# Interface substitutions in a nanobody designed against a periplasmic heavy metal sensor

The starting design was a 120-residue nanobody that lay across several helices and an adjoining loop of a periplasmic heavy metal sensor from *Caldithrix* sp. All structures and effects on binding were computed rather than measured, and may be mistaken.

Target sequence: MRISNSVLKHTGLCCTIILFTLVGTILGQPRRRTLPDSSEIGVMVDTLAANLTLSDSVKSKVNRVYFASFTELKKELGGNRDDFRAMRNIRREITEKREKDTMALLNDKQKKAFTKIIEKRHNQMRERMKERRRQF

Starting nanobody: QVQLQESGGGLVQAGGSLRLSCAASGRLFSDDIMAWFRQTPGKEREFVAAINLSGTTTLYADSVKGRLTISRGNAKNTVSLQMNVLKPDDTAVYYCAALSDDAADPQTYWGQGTQVTVSS

Predicted structure:
């Protein structure tokens, strides 16, 4: 596509900025969204352990549940699935299994606390979906 | 989708202070975690501090306890990292992260990072 000299001068500055930004994003920027690595999983578990007042023994078991869960998730998403519904279902199933396996390690008081965390997350998601429908 | 934006980095002399800020947009839940990690060239990213968005739980790496303080910021889904008595070893790119355990999309979201440089 041919661009006139006048348009090229003004568009050239804009195009240079856009091209530089795209190259910088591709080459120099970390990915903005990733599956958690081992240190991030550790922070998730440490925070949950503090919230639920877990013993060191139970915390270690929860850590193993979380690490196994995210390892499985990486494996399943690495299968190059194109079906968005199937991938969403896989994420949900693996996350729900993680929650169930974690729940099984807790005493009754800790189970009640963890259930409230899960319910609060579910309610907030429902409220966001309700707001989204109201806007349309 | 969650987007994170860090601010407040810069150059400071040893013993000085900086305050980093991070604002998150998008879908976060009150028990989700916002955290700071840092990275120097050639090394793995290192945990610094974390807070859940309800503000009931904070965590710190041993190397920063007593010097760095994470807190919720004034704006919704904003966290701050007050950095005091800075040392040259604190020089790094500091990344804000949101650690989401959302059943629909369990992910870690990252900001672009802000450089902190502590000169002797």
């Amino acid at each position: 596509m041919r661009i006139s000299n006048s348009v090229l001068k003004h568009t050239g500055l804009c195009c240079t900025i856009i091209l530089f930004t795209l190259v910088g994003t591709i080459l120099g920027q970390p990915r903005r969204r990733t599956l958690p690595d081992s240190s991030e999983i550790g922070v998730m578990v440490d925070t949950l352990a503090a919230n639920l007042t877990l013993s060191d023994s139970v915390k270690s078991k929860v850590n193993r549940v979380y690490f196994a869960s995210f390892t499985e998730l990486k494996k399943e998403l690495g299968g190059n699935r194109d079906d968005f519904r199937a991938m969403r279902n896989i994420r949900r199933e693996i996350t729900e299994k993680r929650e169930k396996d974690t729940m099984a390690l807790l005493n009754d008081k800790q189970k009640k606390a963890f259930t409230k965390i899960i319910e609060k997350r579910h309610n907030q998601m429902r409220e966001r979906m309700k707001e989204r429908r109201r806007q349309f | 989708q969650v987007q994170l934006q860090e601010s407040g980095g810069g150059l400071v002399q040893a013993g000085g202070s900086l305050r980093l800020s991070c604002a998150a947009s998008g879908r976060l839940f009150s028990d989700d975690i916002m955290a700071w990690f840092r990275q120097t060239p050639g090394k793995e990213r290192e945990f610094v501090a974390a807070i859940n968005l309800s503000g009931t739980t904070t965590l710190y790496a041993d190397s920063v306890k007593g010097r760095l303080t994470i807190s919720r910021g004034n704006a919704k889904n904003t966290v701050s990292l007050q950095m005091n008595v800075l040392k040259p070893d604190d020089t790094a790119v500091y990344y804000c992260a949101a650690l989401s355990d959302d059943a629909a999309d369990p992910q870690t979201y990252w900001g672009q990072g802000t450089q902190v440089t502590v000169s002797s």

Residues are numbered sequentially along each chain, not by an antibody scheme. Binder Ile33 and Leu99 met a central helical patch formed by target Glu40, Val43, Met44 and Thr47. Of the three binding loops, CDR1 also reached the target helix from Ile117 to Arg128, CDR2 lay beside target Thr47 and Asn51, and CDR3 placed aspartates against target Arg33 and Arg98. Binder Thr108 and Trp110 paired through their backbones with target Thr34 and Arg32.

Each mutant was made from, and compared with, the best design up to that point, called the working design. All substitutions were in the binder.

## 1. p.Ser100Ala

Ser100 in CDR3 only grazed target Met44. Replacing it with alanine was predicted to impair binding, and serine was retained. Alanine made only marginal contact with target Arg128, while the neighbouring binder Asp101 lost its bonds to target Tyr66 and Arg98. The serine hydroxyl may have helped to shape the loop.

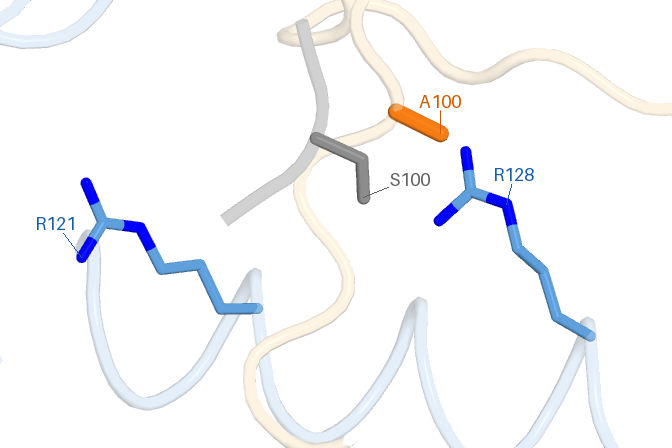
The p.Ser100Ala site, with the old side chain in gray, the new one in orange, and target Arg121 and Arg128 in blue. In every panel, a dashed line is a polar contact in that particular model; the description keeps to bonds found in a majority of the models.

## 2. p.Ser30Tyr

Tyrosine replaced CDR1 Ser30, which had hydrogen-bonded to target Lys120. The mutant ranked better and became the working design. Tyr30 rested against target Ile117 and Lys120 and made backbone hydrogen bonds to target Arg121 and Gln124. Its ring probably covered nonpolar surface, including the hydrocarbon stem of the lysine, that serine was too small to reach.

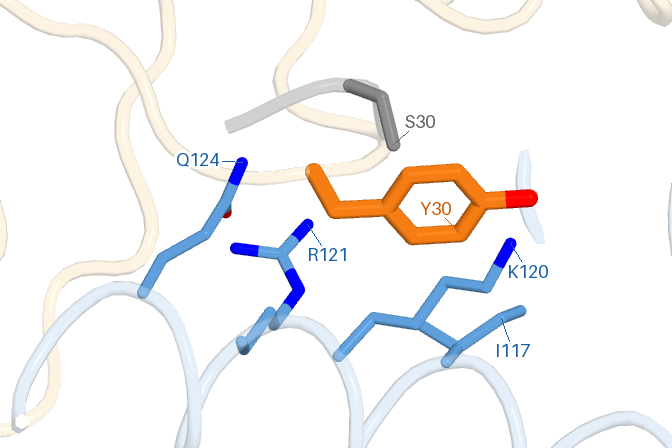
The p.Ser30Tyr site beside target Ile117, Lys120, Arg121 and Gln124.

## 3. p.Asn52Phe

Asn52 in CDR2, in faint contact with target Thr47 and Asn51, was changed to phenylalanine. This mutant ranked worse and was discarded. The ring did pack against both residues, but the pose shifted and binder Tyr30 lost its contacts with target Ile117 and Arg121. Making room for the ring may have cost more in CDR1 than it gained locally.

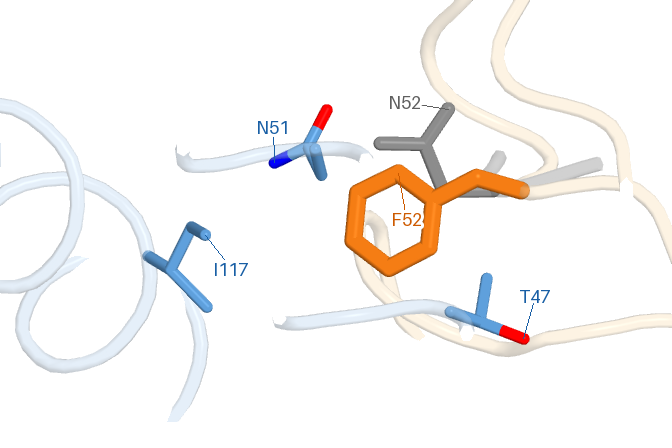
The p.Asn52Phe site with target Thr47, Asn51 and Ile117.

## 4. p.Tyr30Ser and p.Gln107Glu

Binder Tyr30, which covered target Ile117 and Lys120, reverted to serine, while CDR3 Gln107, lying against target Arg33, became glutamate. The pair was predicted to impair binding and was not kept. Glu107 formed a salt bridge with that arginine, but Ser30 contacted only target Gln124. Given mutant 2, losing the ring probably outweighed any benefit of the charge pair.

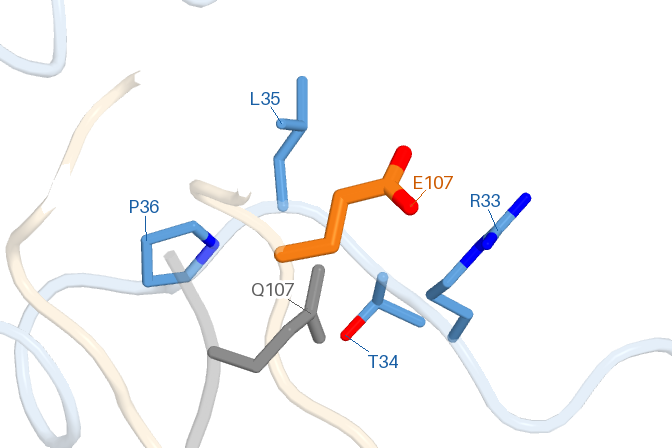
The p.Gln107Glu site alongside target Arg33, Thr34, Leu35 and Pro36.

## 5. p.Thr57Val and p.Ala104Leu

Valine replaced CDR2 Thr57, which rested on target Thr47, and leucine replaced CDR3 Ala104, which scarcely reached target Arg91. Together they were predicted to improve binding, and both entered the working design. Val57 packed against target Thr47, Ala50 and Asn51. Leu104 reached target Arg88 and Met125, with a backbone hydrogen bond to target Arg91. Broader nonpolar contact at either site could account for the gain.

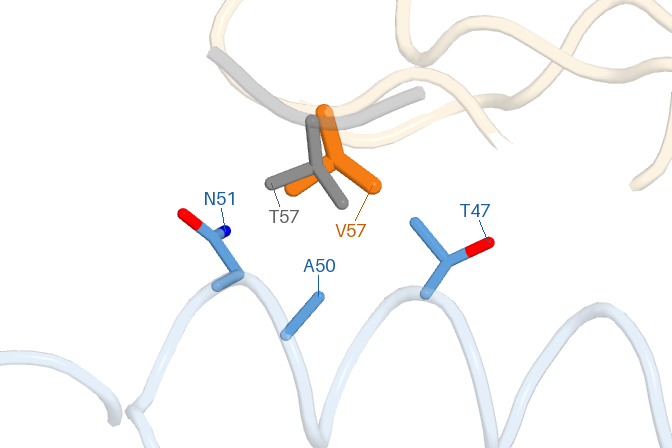
The p.Thr57Val site facing target Thr47, Ala50 and Asn51.

## 6. p.Asp101Gln

CDR3 Asp101 held a hydrogen bond to target Tyr66 and a salt bridge to target Arg98. With glutamine in its place the mutant ranked about the same, so aspartate stayed. Gln101 made only glancing contacts, but binder Asp105 regained a salt bridge to target Arg33, and binder Pro106 its packing against target Phe70. These may have offset the loss.

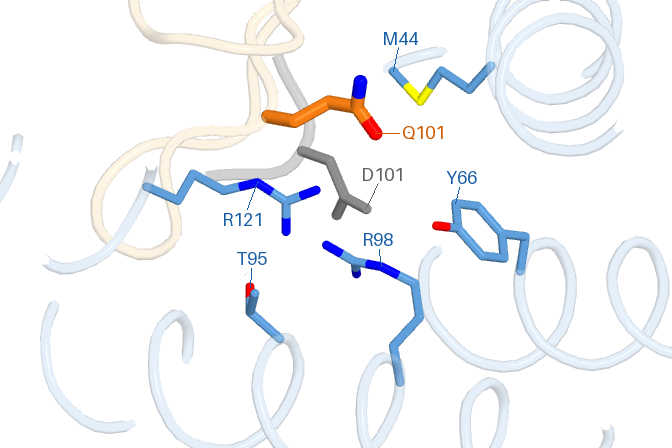
The p.Asp101Gln site among target Met44, Tyr66, Thr95, Arg98 and Arg121.

## 7. p.Asn52Ile and p.Val57Thr

Binder Asn52, at the fringe of target Thr47 and Asn51, became isoleucine, and binder Val57, which covered those residues and target Ala50, reverted to threonine. The result ranked worse and was set aside. Ile52 added no firm contact. Thr57 hydrogen-bonded to target Asn51, but both it and binder Leu59 lost their packing against target Thr47, a plausible cost that could not be assigned to either substitution alone.

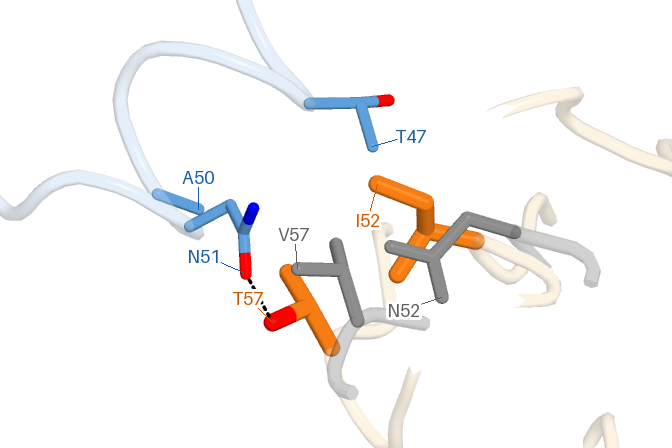
The p.Val57Thr and p.Asn52Ile sites with target Thr47, Ala50 and Asn51.

## 8. p.Asn52Thr

The same loosely engaged Asn52 was next replaced by threonine alone. The substitution was predicted to impair binding, leaving the working design unchanged. Threonine likewise only skimmed target Thr47 and Asn51, so its direct contacts did not explain the result. Since phenylalanine and the isoleucine-containing mutant also ranked worse, asparagine may have supported the conformation of CDR2.

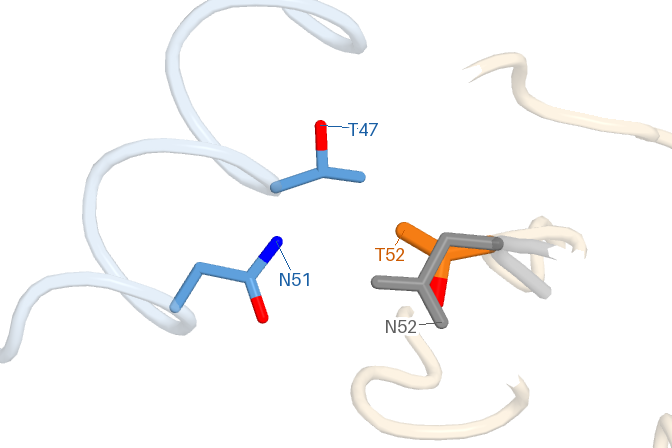
The p.Asn52Thr site near target Thr47 and Asn51.

## 9. p.Ile33Leu

Ile33 in CDR1, seated on target Met44 and Thr47, was exchanged for its isomer leucine. The mutant ranked far worse and was dropped. Leu33 touched target Val43 and Thr47 but lost Met44, and binder Val57 came away from target Ala50. With size and hydrophobicity conserved, the site appeared to depend on shape, as isoleucine branches closer to the backbone.

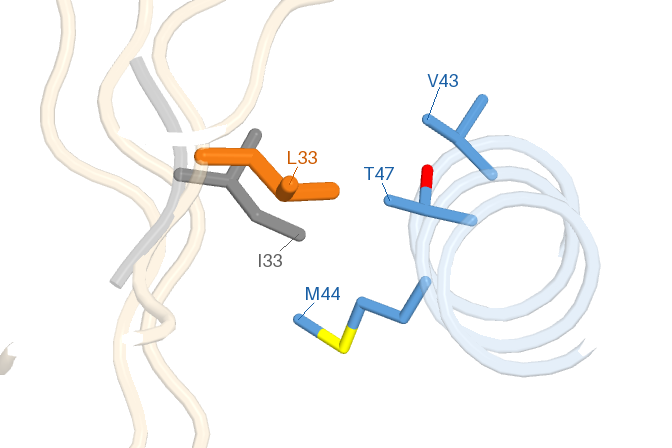
The p.Ile33Leu site against target Val43, Met44 and Thr47.

## 10. p.Val57Trp and p.Tyr109Ala

Tryptophan replaced binder Val57, which lay on target Thr47, Ala50 and Asn51, and alanine replaced CDR3 Tyr109, which leaned on target Arg33. This combination was predicted to impair binding severely and was rejected. The nanobody could not be placed reliably, so no new contacts could be read. Crowding by the large indole, loss of the tyrosine's packing, or both may have been responsible.

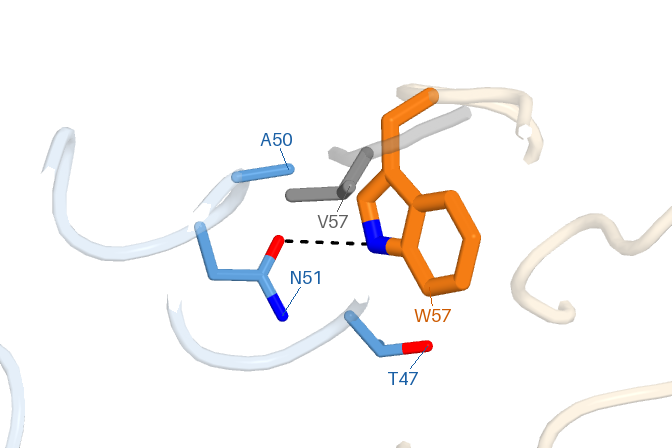
The p.Val57Trp site with target Thr47, Ala50 and Asn51.

## 11. p.Arg27Asp and p.Ile33His

CDR1 Arg27, which lay against target Arg128 and paired with target Glu131, became aspartate. Binder Ile33, on target Met44 and Thr47, became histidine. The mutant ranked far worse, and neither change was retained. Asp27 formed a salt bridge with target Arg128 and His33 a hydrogen bond with target Thr47, yet histidine, like leucine, missed target Met44. That parallel suggested, without proving, that losing Ile33 was the main cost.

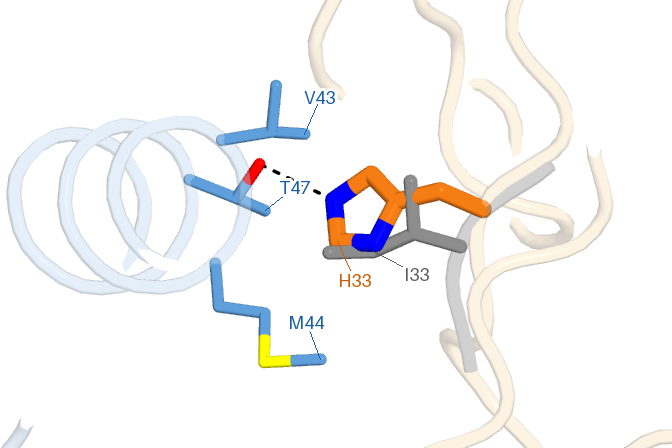
The p.Ile33His site beside target Val43, Met44 and Thr47.

## 12. p.Leu99Gln and p.Tyr109Leu

In CDR3, glutamine replaced Leu99, which contacted target Glu40 and Met44, and leucine replaced Tyr109, next to target Arg33. A large impairment of binding was predicted, and the working design stood. Gln99 still touched target Met44 and hydrogen-bonded to the backbone of target Glu40, while Leu109 stayed against the arginine. With these contacts preserved, the cost may have come from burying a polar amide or removing an aromatic face.

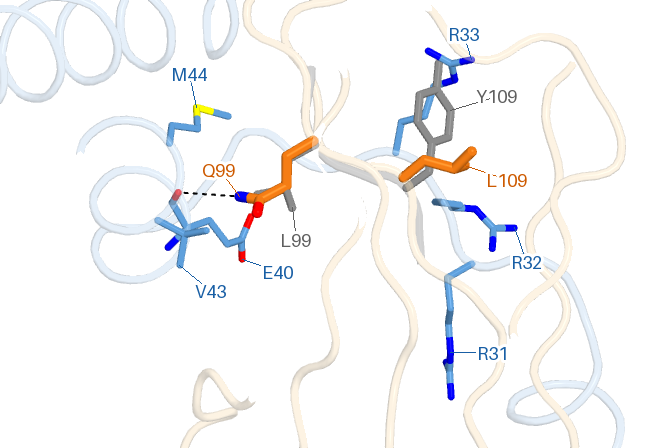
The p.Leu99Gln and p.Tyr109Leu sites with target Arg31, Arg32, Arg33, Glu40, Val43 and Met44.

## 13. p.Tyr30Lys and p.Ile33Val

In CDR1, Tyr30 (on target Ile117 and Lys120) became lysine, and Ile33 (on target Met44 and Thr47) became valine. This mutant ranked far worse and went no further. Lys30 found no stable partner, possibly because the nearby target helix was also positively charged. The shorter Val33 reached only target Thr47. Either loss of packing could have contributed.

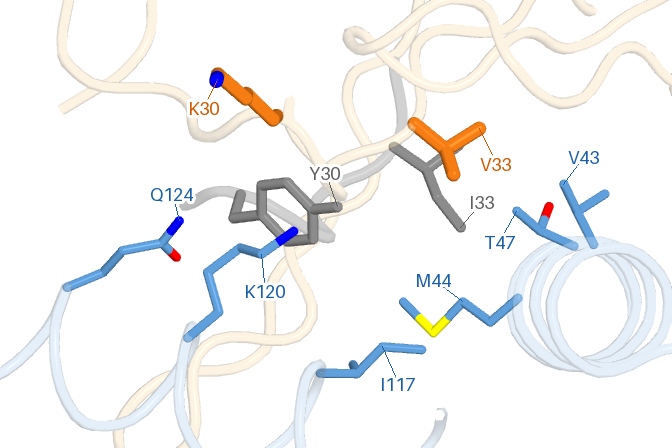
The p.Ile33Val and p.Tyr30Lys sites with target Val43, Met44, Thr47, Ile117, Lys120 and Gln124.

## 14. p.Tyr30Arg and p.Tyr109Trp

Arginine took the place of binder Tyr30, over target Ile117 and Lys120, and tryptophan that of binder Tyr109, beside target Arg33. The two were predicted to impair binding and were not adopted. Trp109 preserved the contact with target Arg33, whereas Arg30 made no lasting contact and binder Phe29 lost target Gln124 and Met125. Loosening of CDR1 therefore seemed the likelier cause.

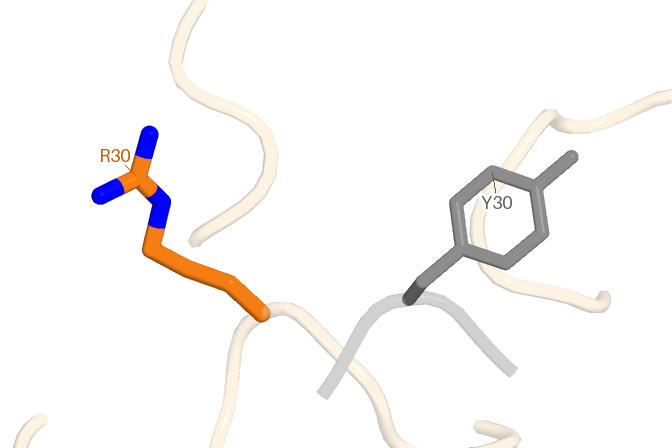
The p.Tyr30Arg site, with the old binder laid onto the new pose and no target residue near enough to be drawn.

## 15. p.Thr56Ser and p.Pro106Tyr

CDR2 Thr56, which brushed target Asn51, became serine, and CDR3 Pro106, packed against target Leu73 and Arg91, became tyrosine. The ranking was essentially unchanged, and neither was carried forward. Ser56 hydrogen-bonded to target Asn51, and Tyr106 added target Leu35 and Leu77 to the proline's contacts. The extra packing may have been balanced by the loss of proline's rigidity.

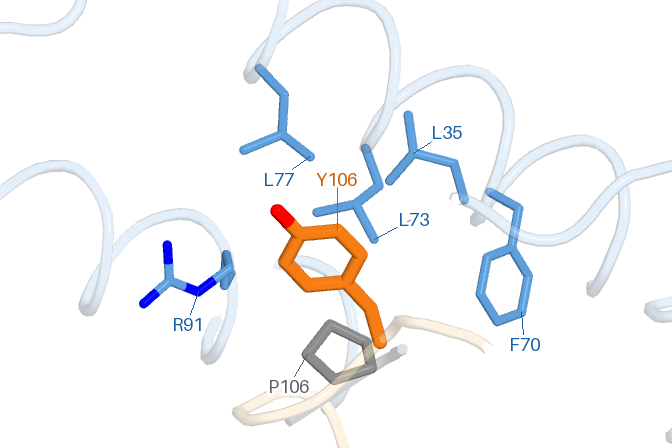
The p.Pro106Tyr site among target Leu35, Phe70, Leu73, Leu77 and Arg91.

## 16. p.Arg27Tyr and p.Leu99Ile

Tyrosine replaced binder Arg27, which contacted target Arg128 and Glu131, and isoleucine replaced binder Leu99, on target Glu40 and Met44. Ranking better, this mutant became the working design. Tyr27 packed against target Gln124 and Arg128 and hydrogen-bonded to the backbone of the former. Ile99 kept the leucine's contacts and added target Val43. Relief of repulsion between arginines and a closer central fit were both plausible, but were not tested separately.

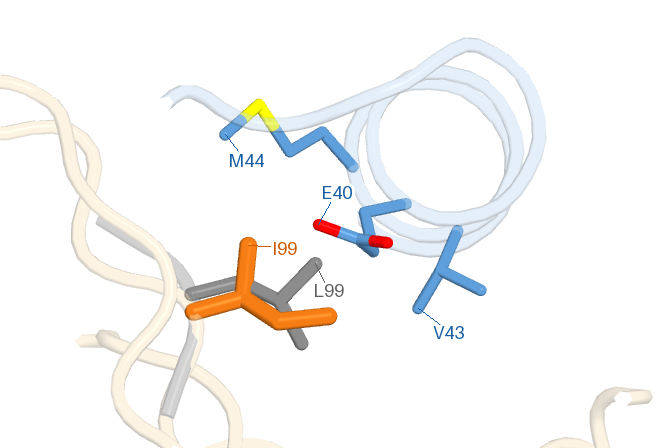
The p.Leu99Ile site facing target Glu40, Val43 and Met44.

## 17. p.Thr56Ser

Binder Thr56, now hydrogen-bonded to target Asn51, was changed to serine on its own. Predicted binding was about the same, and threonine remained. Serine made the same hydrogen bond, which suggested that the threonine's methyl group contributed little.

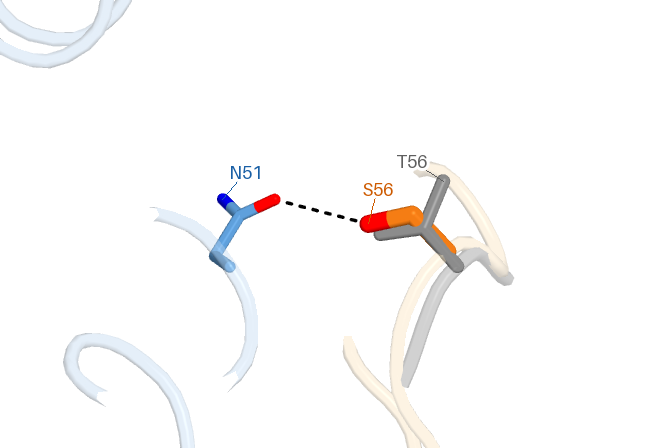
The p.Thr56Ser site next to target Asn51.

## 18. p.Asp105Glu

CDR3 Asp105, which formed salt bridges with target Arg33 and Arg91, was lengthened to glutamate. The mutant ranked about level with the working design and did not replace it. Glu105 hardly engaged either arginine, but binder Asp31 gained a salt bridge with target Arg121 and packing against target Ile117. As in mutant 6, contacts elsewhere may have compensated.

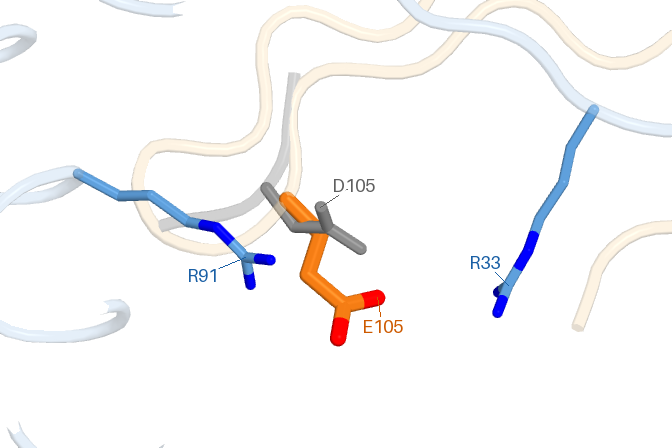
The p.Asp105Glu site with target Arg33 and Arg91.

## The final design and the preferences of the target

The best design overall was mutant 16, which carried p.Arg27Tyr, p.Ser30Tyr, p.Thr57Val, p.Leu99Ile and p.Ala104Leu. It ranked far better than the starting design, and its interface was predicted with confidence.

Final nanobody: QVQLQESGGGLVQAGGSLRLSCAASGYLFYDDIMAWFRQTPGKEREFVAAINLSGTVTLYADSVKGRLTISRGNAKNTVSLQMNVLKPDDTAVYYCAAISDDALDPQTYWGQGTQVTVSS

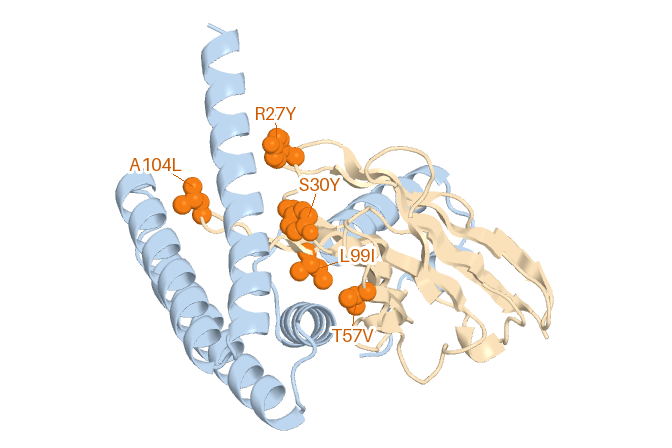
The final complex, with the target in pale blue, the binder in pale orange and the side chains that differ from the start as orange spheres.

The predictions favoured closely fitted aliphatic side chains over target Val43, Met44 and Thr47. Binder position 33 appeared to need isoleucine: every replacement lost target Met44 and ranked far worse, although only leucine was tested alone. Isoleucine at 99, valine at 57 and leucine at 104 were also favoured, each as part of a pair.

Against the basic target helix from Ile117 to Arg128, the predictions favoured tyrosine at binder position 30, the only gain isolated by a single substitution, and less certainly at 27. They also favoured keeping binder Asn52 and Ser100 despite their sparse contacts. Every mutant lacking Tyr109 ranked worse or far worse, but each carried another substitution. The backbone pairing of binder Thr108 and Trp110 with the target loop remained in the final design and was not probed.

Binder positions 56, 101, 105 and 106 tolerated the substitutions tried, and a new salt bridge or hydrogen bond did not reliably improve the ranking. With the caution due to paired substitutions, the predictions argued against positive charge at binder position 30, bulky rings at 52 or 57, and polar side chains at 33 or 99.